# Designing a minibinder for Natrialba ribosomal protein eS6

The target is small ribosomal subunit protein eS6 from Natrialba.

Target sequence: MASFTVVVGDPDSGSSYQLEAAEQDANRFVGKAIGEEVDGTAVGLDGYTLEITGGSDDAGRPLNGEVAGANLTEVLMEDRQTGFRPSRDGERRRITVRGSEVSDAVAQINAAIVGRGSTDIDDLLGDDADE

Starting binder sequence: SIVYNAYVRVSNGNKAMIAIIRFPADSIEKVFEYAPIYVEQFARMFGLEVDIDDLEIESEELEDEDESLTLTIVDKKTGDIYILKVRKEN

A model of the two together, with the target as the first chain:
Amino acid sequence: MASFTVVVGDPDSGSSYQLEAAEQDANRFVGKAIGEEVDGTAVGLDGYTLEITGGSDDAGRPLNGEVAGANLTEVLMEDRQTGFRPSRDGERRRITVRGSEVSDAVAQINAAIVGRGSTDIDDLLGDDADE
Amino acid sequence: SIVYNAYVRVSNGNKAMIAIIRFPADSIEKVFEYAPIYVEQFARMFGLEVDIDDLEIESEELEDEDESLTLTIVDKKTGDIYILKVRKEN
């Protein structure tokens, strides 16, 4: 049975909201991938449309939009040489990421509002949004 | 397992964006590996386009006592600043 924390960003206000989707609402996300839309009803945002922008599993491995499916894989990324520090010259590191598709392994979904309803978000969420 | 919370701040709105990153207890260093990916995802939540290749980690601060980490990440194309703070969930 899937359950997700869903962090929703509002590009208009610059605010974000930490919401939950469980049971049947969570199923609206399963099988969808980064870039796909979900009806905001799944998190109590009736009339809104969300776009999945990312997410992570419960071990902190991010979903990667360039990787198909829902399984873990390694990707090679360039090592960046800035203040973080480069222990090696000019190099690539293997980083474990998860595929872009939401599955039961996902713990957090990141989404953006891409379609607005007529009701303010604060009114839909009630006092929780003001806290 | 120890859960770490990461907080991302986008300078262009002075709005805080919160992401929770869960990772193994001895893996705070893995946040360095994932930081550019998370910054890209969170920037998109606010309608900002970020190319991972334009992100540079400008500074990092590790507090051994609390096992907390702060990364300052700059988009060298736009000058936007992203602050990623990570610490143990209490």
């Amino acid at each position: 049975m899937a359950s997700f924390t869903v962090v929703v960003g509002d590009p208009d206000s610059g605010s974000s909201y930490q919401l939950e989707a469980a049971e049947q609402d969570a199923n609206r996300f399963v099988g969808k991938a980064i870039g796909e839309e979900v009806d905001g009803t799944a998190v109590g945002l009736d009339g809104y449309t969300l776009e999945i922008t990312g997410g992570s599993d419960d071990a902190g491995r991010p979903l990667n939009g360039e990787v198909a499916g829902a399984n873990l894989t390694e990707v090679l990324m360039e090592d960046r040489q800035t203040g973080f520090r480069p222990s090696r010259d000019g190099e690539r590191r293997r980083i474990t990421v998860r595929g872009s598709e939401v599955s039961d392994a996902v713990a957090q979904i990141n989404a953006a509002i891409v379609g607005r309803g007529s009701t303010d978000i604060d009114d839909l969420l009630g006092d929780d949004a003001d806290e | 397992s120890i859960v770490y919370n990461a907080y991302v701040r986008v300078s262009n709105g002075n709005k805080a964006m919160i992401a929770i990153i869960r990772f193994p207890a001895d893996s705070i260093e893995k946040v360095f590996e994932y930081a550019p990916i998370y910054v890209e995802q969170f920037a998109r939540m606010f309608g900002l386009e970020v190319d991972i290749d334009d992100l540079e980690i400008e500074s990092e601060e590790l507090e051994d006592e609390d096992e907390s980490l702060t990364l300052t990440i700059v988009d060298k194309k736009t000058g936007d600043i992203y602050i990623l703070k990570v610490r143990k969930e209490n």

All structures and binding effects here are computed, not measured in experiments.

## Helix 1 and strand 2 of the binder

The first variant makes Ala19Trp, Ile20His, Tyr34Leu and Leu55Asp in the starting design, and computed binding goes down. In helix 1, Tyr34 lies against target Arg61, Pro62, Ile95 and Thr96 and hydrogen-bonds to the Thr96 backbone, whereas the shorter, nonpolar leucine reaches only Pro62. Position 20 also loses its backbone hydrogen bond to target Gln108. Either loss could contribute, and the starting design remains the template.

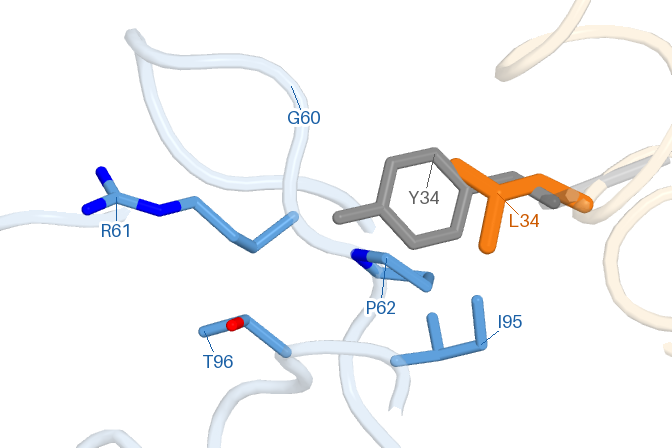
Tyr34Leu near target Arg61, Pro62, Ile95 and Thr96, with the old side chain gray, the new one orange and target residues blue. These views use one predicted model apiece and draw its polar contacts as dashes; the text follows the consensus of the predictions, so the two can differ.

Arg22Ile, Arg44His, Met45Tyr and Phe46Arg together are predicted to be highly deleterious. The complex cannot be modelled with confidence, so only the old contacts are informative. Met45 covers target Val7, Val8, Gly9 and Asn110, while Phe46 rests on Gly9 and Gly14 through Ser16. Glycines leave backbone exposed for nonpolar groups to lie against, a surface that may suit a bulky tyrosine and a charged arginine poorly.

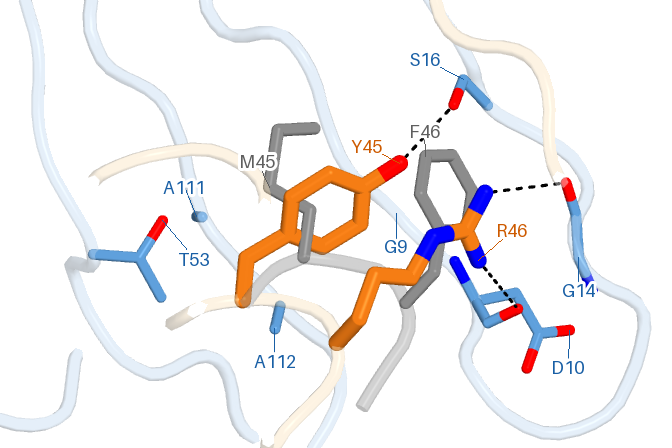
Met45Tyr and Phe46Arg beside target Gly9, Asp10, Gly14, Ser16 and Ala111.

With Ser11Leu, Met17Tyr, Ile18Val and Ile37Phe, the modelled interaction gets much stronger. Phe37 keeps the isoleucine's contacts with target Pro62 and Met77 and extends to Ile95 and Val97, probably filling this hydrophobic patch more completely. On strand 2, Tyr17 settles against target Gly14, and the Val18 backbone hydrogen-bonds to Gly14 and Ser16. Leu11 makes no lasting contact. The credit cannot be divided, and all four changes enter the template.

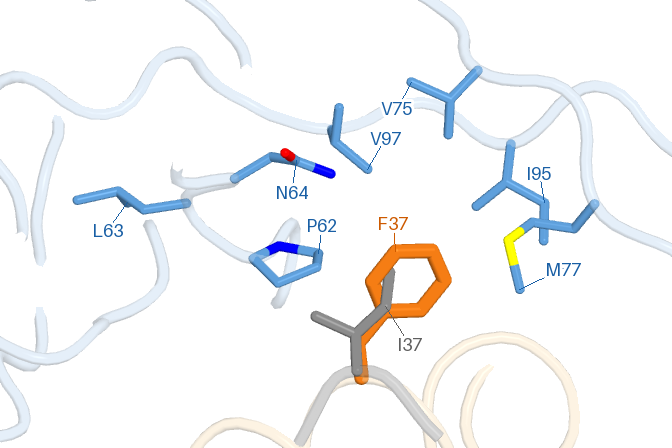
Ile37Phe among target Pro62, Met77, Ile95 and Val97.

## Around the target's Phe84 loop and the flanking strands

The variant carrying Tyr38His and Glu60Met is predicted to bind worse than the new template. Tyr38 hydrogen-bonds to target Ser56 and the Gly60 backbone, which the shorter histidine apparently cannot reach. On strand 3, Glu60 hydrogen-bonds to the backbone of target Gly83 and Phe84, while methionine lacks a comparable polar tip and loses contact. The two effects are not separated, and neither change is kept.

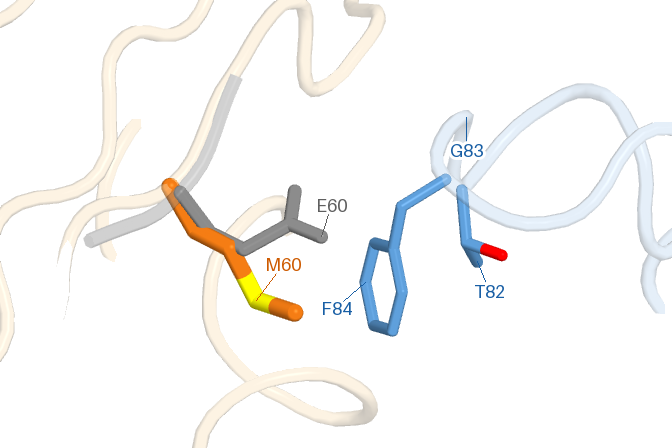
Glu60Met next to target Thr82, Gly83 and Phe84.

Combining Ile21Arg, Ile52Val, Glu60Ala and Leu62Ala sends computed binding sharply down. The alanines lose contact with the target's Phe84 loop, and Val52 only grazes target Met77, against which the isoleucine sits firmly. Arg21 makes little contact, and the backbone bond between binder Val18 and target Gly14 disappears. Trimming several side chains while adding a charge to strand 2 probably loosens separate parts of the interface.

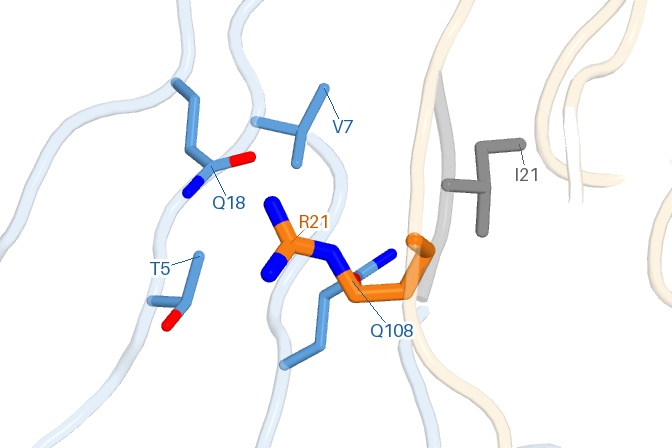
Ile21Arg near target Thr5, Val7, Gln18 and Gln108.

Ala16Pro, Glu29Arg and Ile57Leu are predicted to be harmful as a set. Leu57 gains contact with target Phe84, but binder Phe32 and Glu60 stop resting against that ring, so one contact seems to be traded for others. Pro16 and Arg29 lose the faint contacts of their predecessors. Proline also lacks a backbone NH and could disturb strand 2.

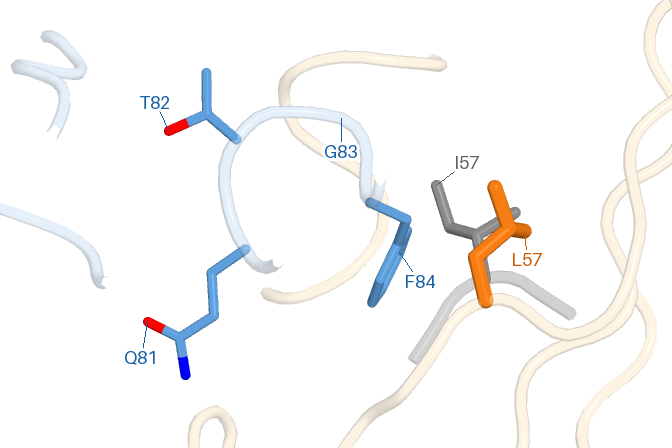
Ile57Leu beside target Gln81, Thr82, Gly83 and Phe84.

The modelled interaction gets much weaker with Phe46Gln, Ile57Lys and Glu58Met. Phe46 spreads across target Gly9, Asp10, Gly14 and Ser15, whereas glutamine lies only against Gly14 and hydrogen-bonds to the Ser15 backbone. Binder Lys15 also loses its bonds to the backbone of target Pro11 and Asp12. Lys57 gains a hydrogen bond to the target Phe84 backbone, and Met58 stays clear of the target. The new polar contacts seem a poor exchange for a broad aromatic face.

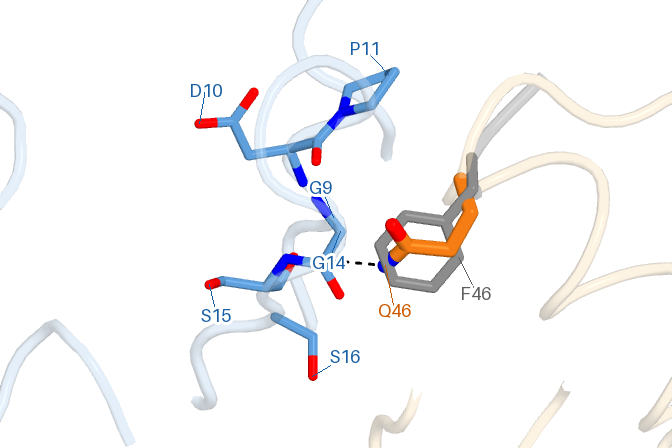
Phe46Gln against target Gly9, Asp10, Gly14 and Ser15.

A variant with Arg22His, Arg44Gln and Leu62Asn is predicted to bind worse. His22 keeps the backbone bond to target Gln108 and adds a hydrogen bond to Gln18, while Gln44 touches target Thr53 as the arginine does. The clearest loss is at position 62, where leucine meets target Phe84 and asparagine does not, as might be expected of a small amide facing an aromatic ring.

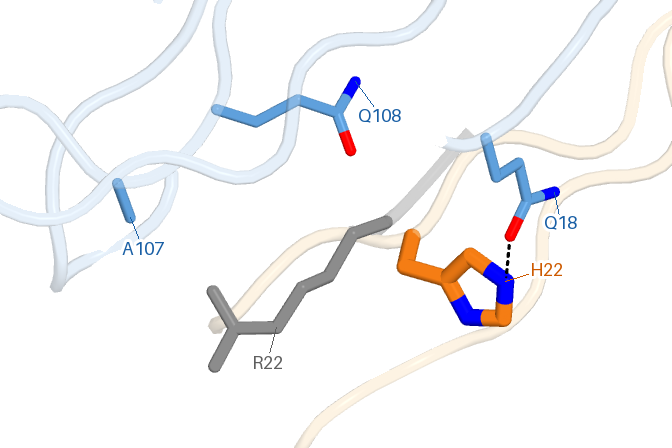
Arg22His near target Gln18, Ala107 and Gln108.

Phe32Tyr with Leu69Asn is predicted to be deleterious. Phe32 leans on target Phe84 and Arg85, but the tyrosine holds neither, perhaps because its hydroxyl shifts the ring. Asn69, on strand 4, gives up only a glancing contact with target Phe84, and binder Ile52 comes away from target Met77. The template is unchanged.

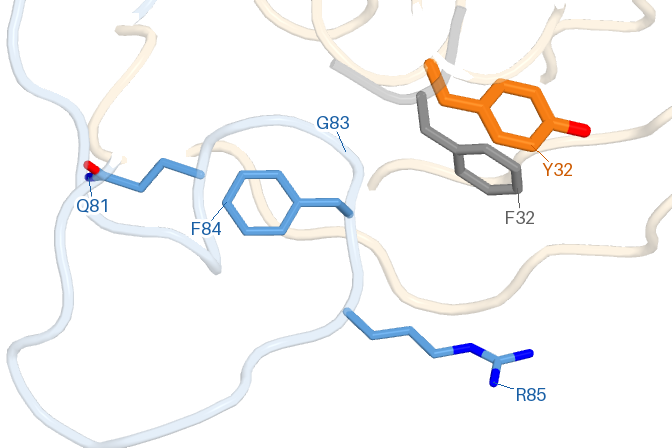
Phe32Tyr beside target Gln81, Gly83, Phe84 and Arg85.

## The C-terminal part of helix 1 and the following loop

Computed binding goes down for Lys15Arg, Ile20Asp and Gln41Phe. Arg15 preserves the lysine's bonds to the backbone of target Pro11 and Asp12, but Asp20 loses the backbone bond to target Gln18. Gln41 hydrogen-bonds to target Asn110 and the backbone of Gly55 and Leu63. Phenylalanine covers this area and makes a backbone bond to target Thr53, but its ring may bury polar groups without offering them a partner.

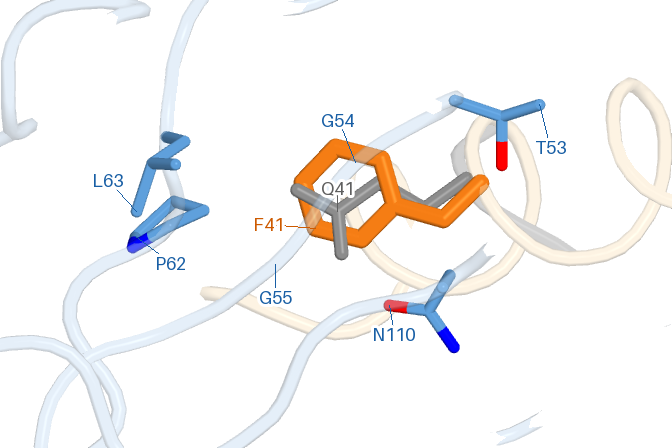
Gln41Phe among target Thr53, Gly55, Pro62, Leu63 and Asn110.

Ile21Leu, Gln41Asn and Gly47Leu are predicted to be beneficial. Leu21 turns the isoleucine's marginal contacts into firm ones with target Val7 and Gln108. In the loop after helix 1, Leu47 reaches target Pro11, Ala112 and Val114, a nonpolar patch that glycine leaves uncovered. Asn41 retains only the bond to the target Gly55 backbone, so the added hydrophobic contact is the likelier source of the gain, and the glutamine's wider network seems dispensable. This variant becomes the template.

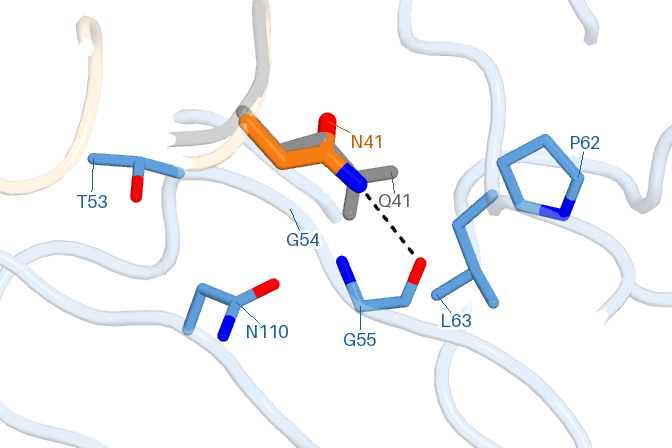
Gln41Asn near target Gly55, Leu63 and Asn110.

## Strand 2, the N-terminal part of helix 1 and strand 3

With Phe23Ser and Tyr34Gln, the modelled interaction gets weaker. Serine loses the phenylalanine's contact with target Ser56. Gln34 merely brushes target Gly60, Arg61 and Pro62, giving up Ile95 and the bond to the Thr96 backbone. Neither leucine nor glutamine reproduces the contacts of Tyr34, which suggests that this site needs both the ring and its hydroxyl.

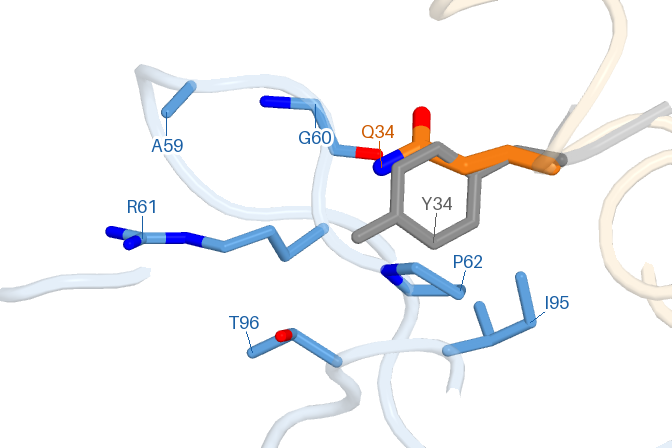
Tyr34Gln near target Gly60, Arg61, Pro62, Ile95 and Thr96.

The pair Phe23Tyr and Pro36Leu is predicted to be helpful. Tyr23 stays against target Ser56, while position 36 moves from target Gln81 and Thr82 to Arg80. Binder Leu62 regains contact with target Phe84 and Glu60 its bond to the Gly83 backbone, although Asn41 loses its bond to Gly55. Replacing a proline may let helix 1 sit more favorably, but neither change is tested alone. Both join the template.

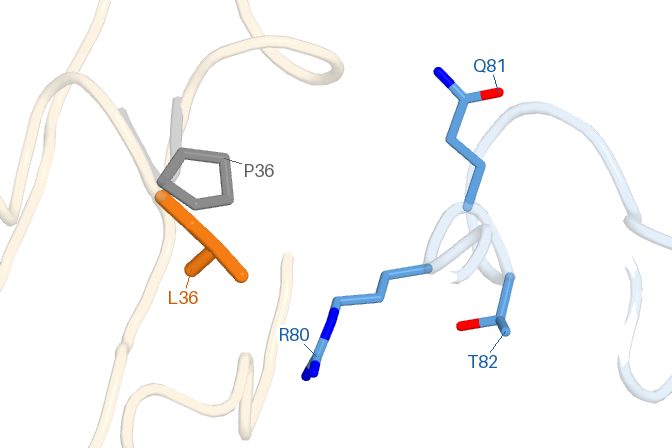
Pro36Leu beside target Arg80, Gln81 and Thr82.

Tyr23Lys, Glu29Lys and Leu69Asp are predicted to be neutral overall. Lys23 replaces the ring's contact with target Ser56 by a hydrogen bond, so this polar spot may accept either, provided the side chain reaches it. Lys29 and Asp69 lose contact with target Phe84, as does binder Phe32, and the contacts do not explain why this costs so little. The template stays.

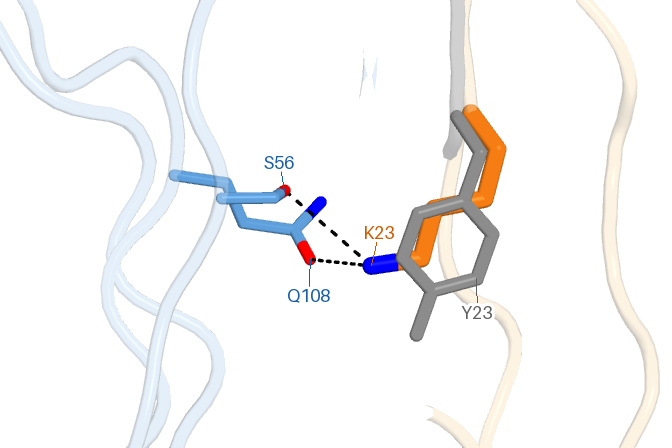
Tyr23Lys near target Ser56 and Gln108.

The variant with Tyr17Glu, Ala19Thr, Leu21Phe and Phe32Tyr is predicted to bind far worse. Glu17 loses the ring's contact with target Gly14, though its backbone bonds to Ser16, and Thr19 makes only light contacts. Phe21 loses target Val7, and binder Lys15 detaches from target Pro11 and Asp12. Tyr32 keeps target Phe84 but not Gln81. Much of strand 2 appears to be reseated, possibly because the new side chains fit less well or Glu17 is repelled by nearby target aspartates.

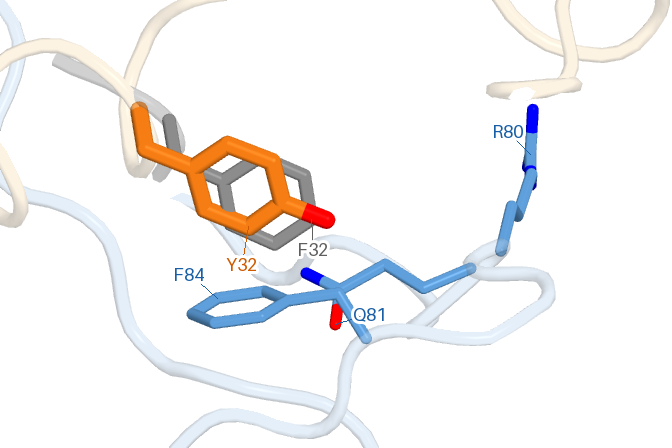
Phe32Tyr beside target Arg80, Gln81 and Phe84.

Computed binding falls with Tyr17Arg, Arg22His and Glu33Tyr. Arg17 only skims target Gly14, and His22 again adds a bond to target Gln18. Tyr33 keeps target Ile95 and gains Phe84 and a backbone bond to Gly83, but forfeits the glutamate's salt bridge with Arg93. Losing that charge pair or the ring at position 17 could account for the decline.

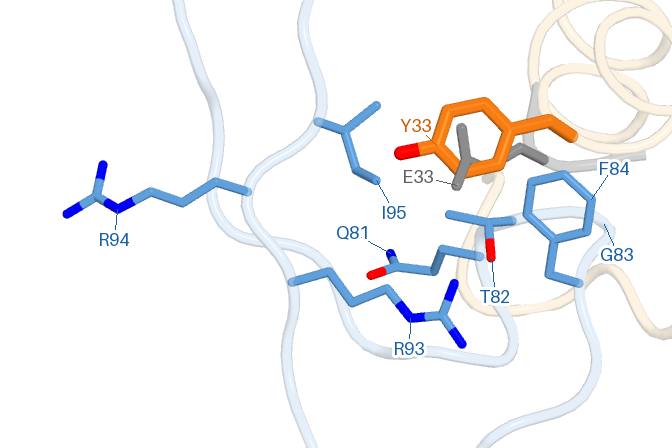
Glu33Tyr among target Gly83, Phe84, Arg93 and Ile95.

Val18Phe and Glu60Ser are predicted to be harmless, with no gain either. Position 18 bonds to target Gly14 and Ser16 through its backbone, so the larger ring leaves those links intact. Ser60 loses the bond to the target Gly83 backbone, suggesting that the glutamate is not essential in this setting. Neither change is carried forward.

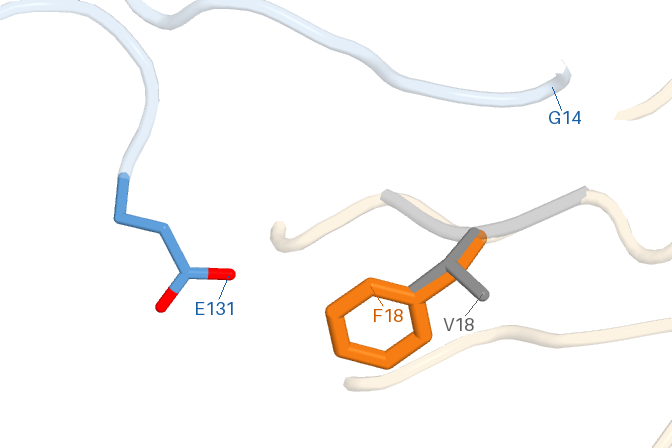
Val18Phe near target Gly14 and Glu131.

## The interface as a whole

The best design carries Ser11Leu, Met17Tyr, Ile18Val, Ile21Leu, Phe23Tyr, Pro36Leu, Ile37Phe, Gln41Asn and Gly47Leu. Its interface is modelled confidently, and it is predicted to bind far better than the starting design.

Best binder sequence: SIVYNAYVRVLNGNKAYVAILRYPADSIEKVFEYALFYVENFARMFLLEVDIDDLEIESEELEDEDESLTLTIVDKKTGDIYILKVRKEN

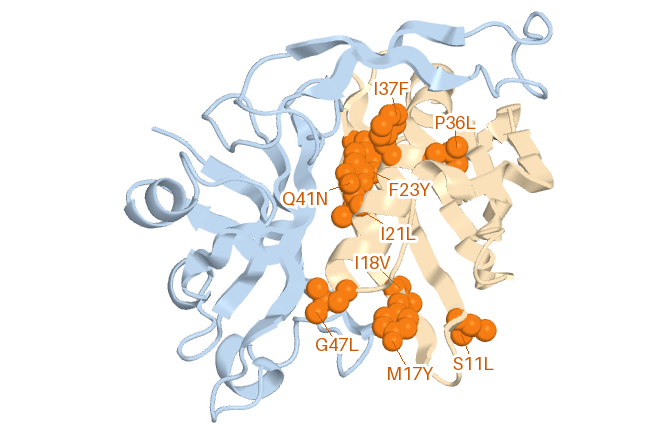
The whole final complex, with the target pale blue, the binder pale orange and side chains that differ from the start as orange spheres.

Because changes come in groups, preferences at single positions are inferences. The predictions favor large side chains along helix 1: Tyr34 across target Arg61, Pro62 and Ile95 with a bond to Thr96, Phe37 in the patch around target Met77 and Val97, and Met45 and Phe46 over the target's Gly9 region. Leu47 extends this nonpolar cover to target Pro11, Ala112 and Val114, while Phe32 and Leu62 meet target Phe84.

On strand 2, they favor backbone hydrogen bonds to target Gly14, Ser16, Gln18 and Gln108, with an aromatic ring at binder position 17 and leucine at 21. Useful polar partners appear to be a basic residue at 15 for the target's Pro11 and Asp12 backbone, Glu33 for target Arg93 and Tyr38 for the target Gly60 backbone. Binder positions 18, 23, 60 and 69 tolerate some variation.

The predictions argue against polar or charged replacements at binder positions 17 and 46, smaller side chains at 34 and 62, tyrosine at 32, arginine or phenylalanine at 21, and extra hydrogen bonds gained at the expense of nonpolar coverage.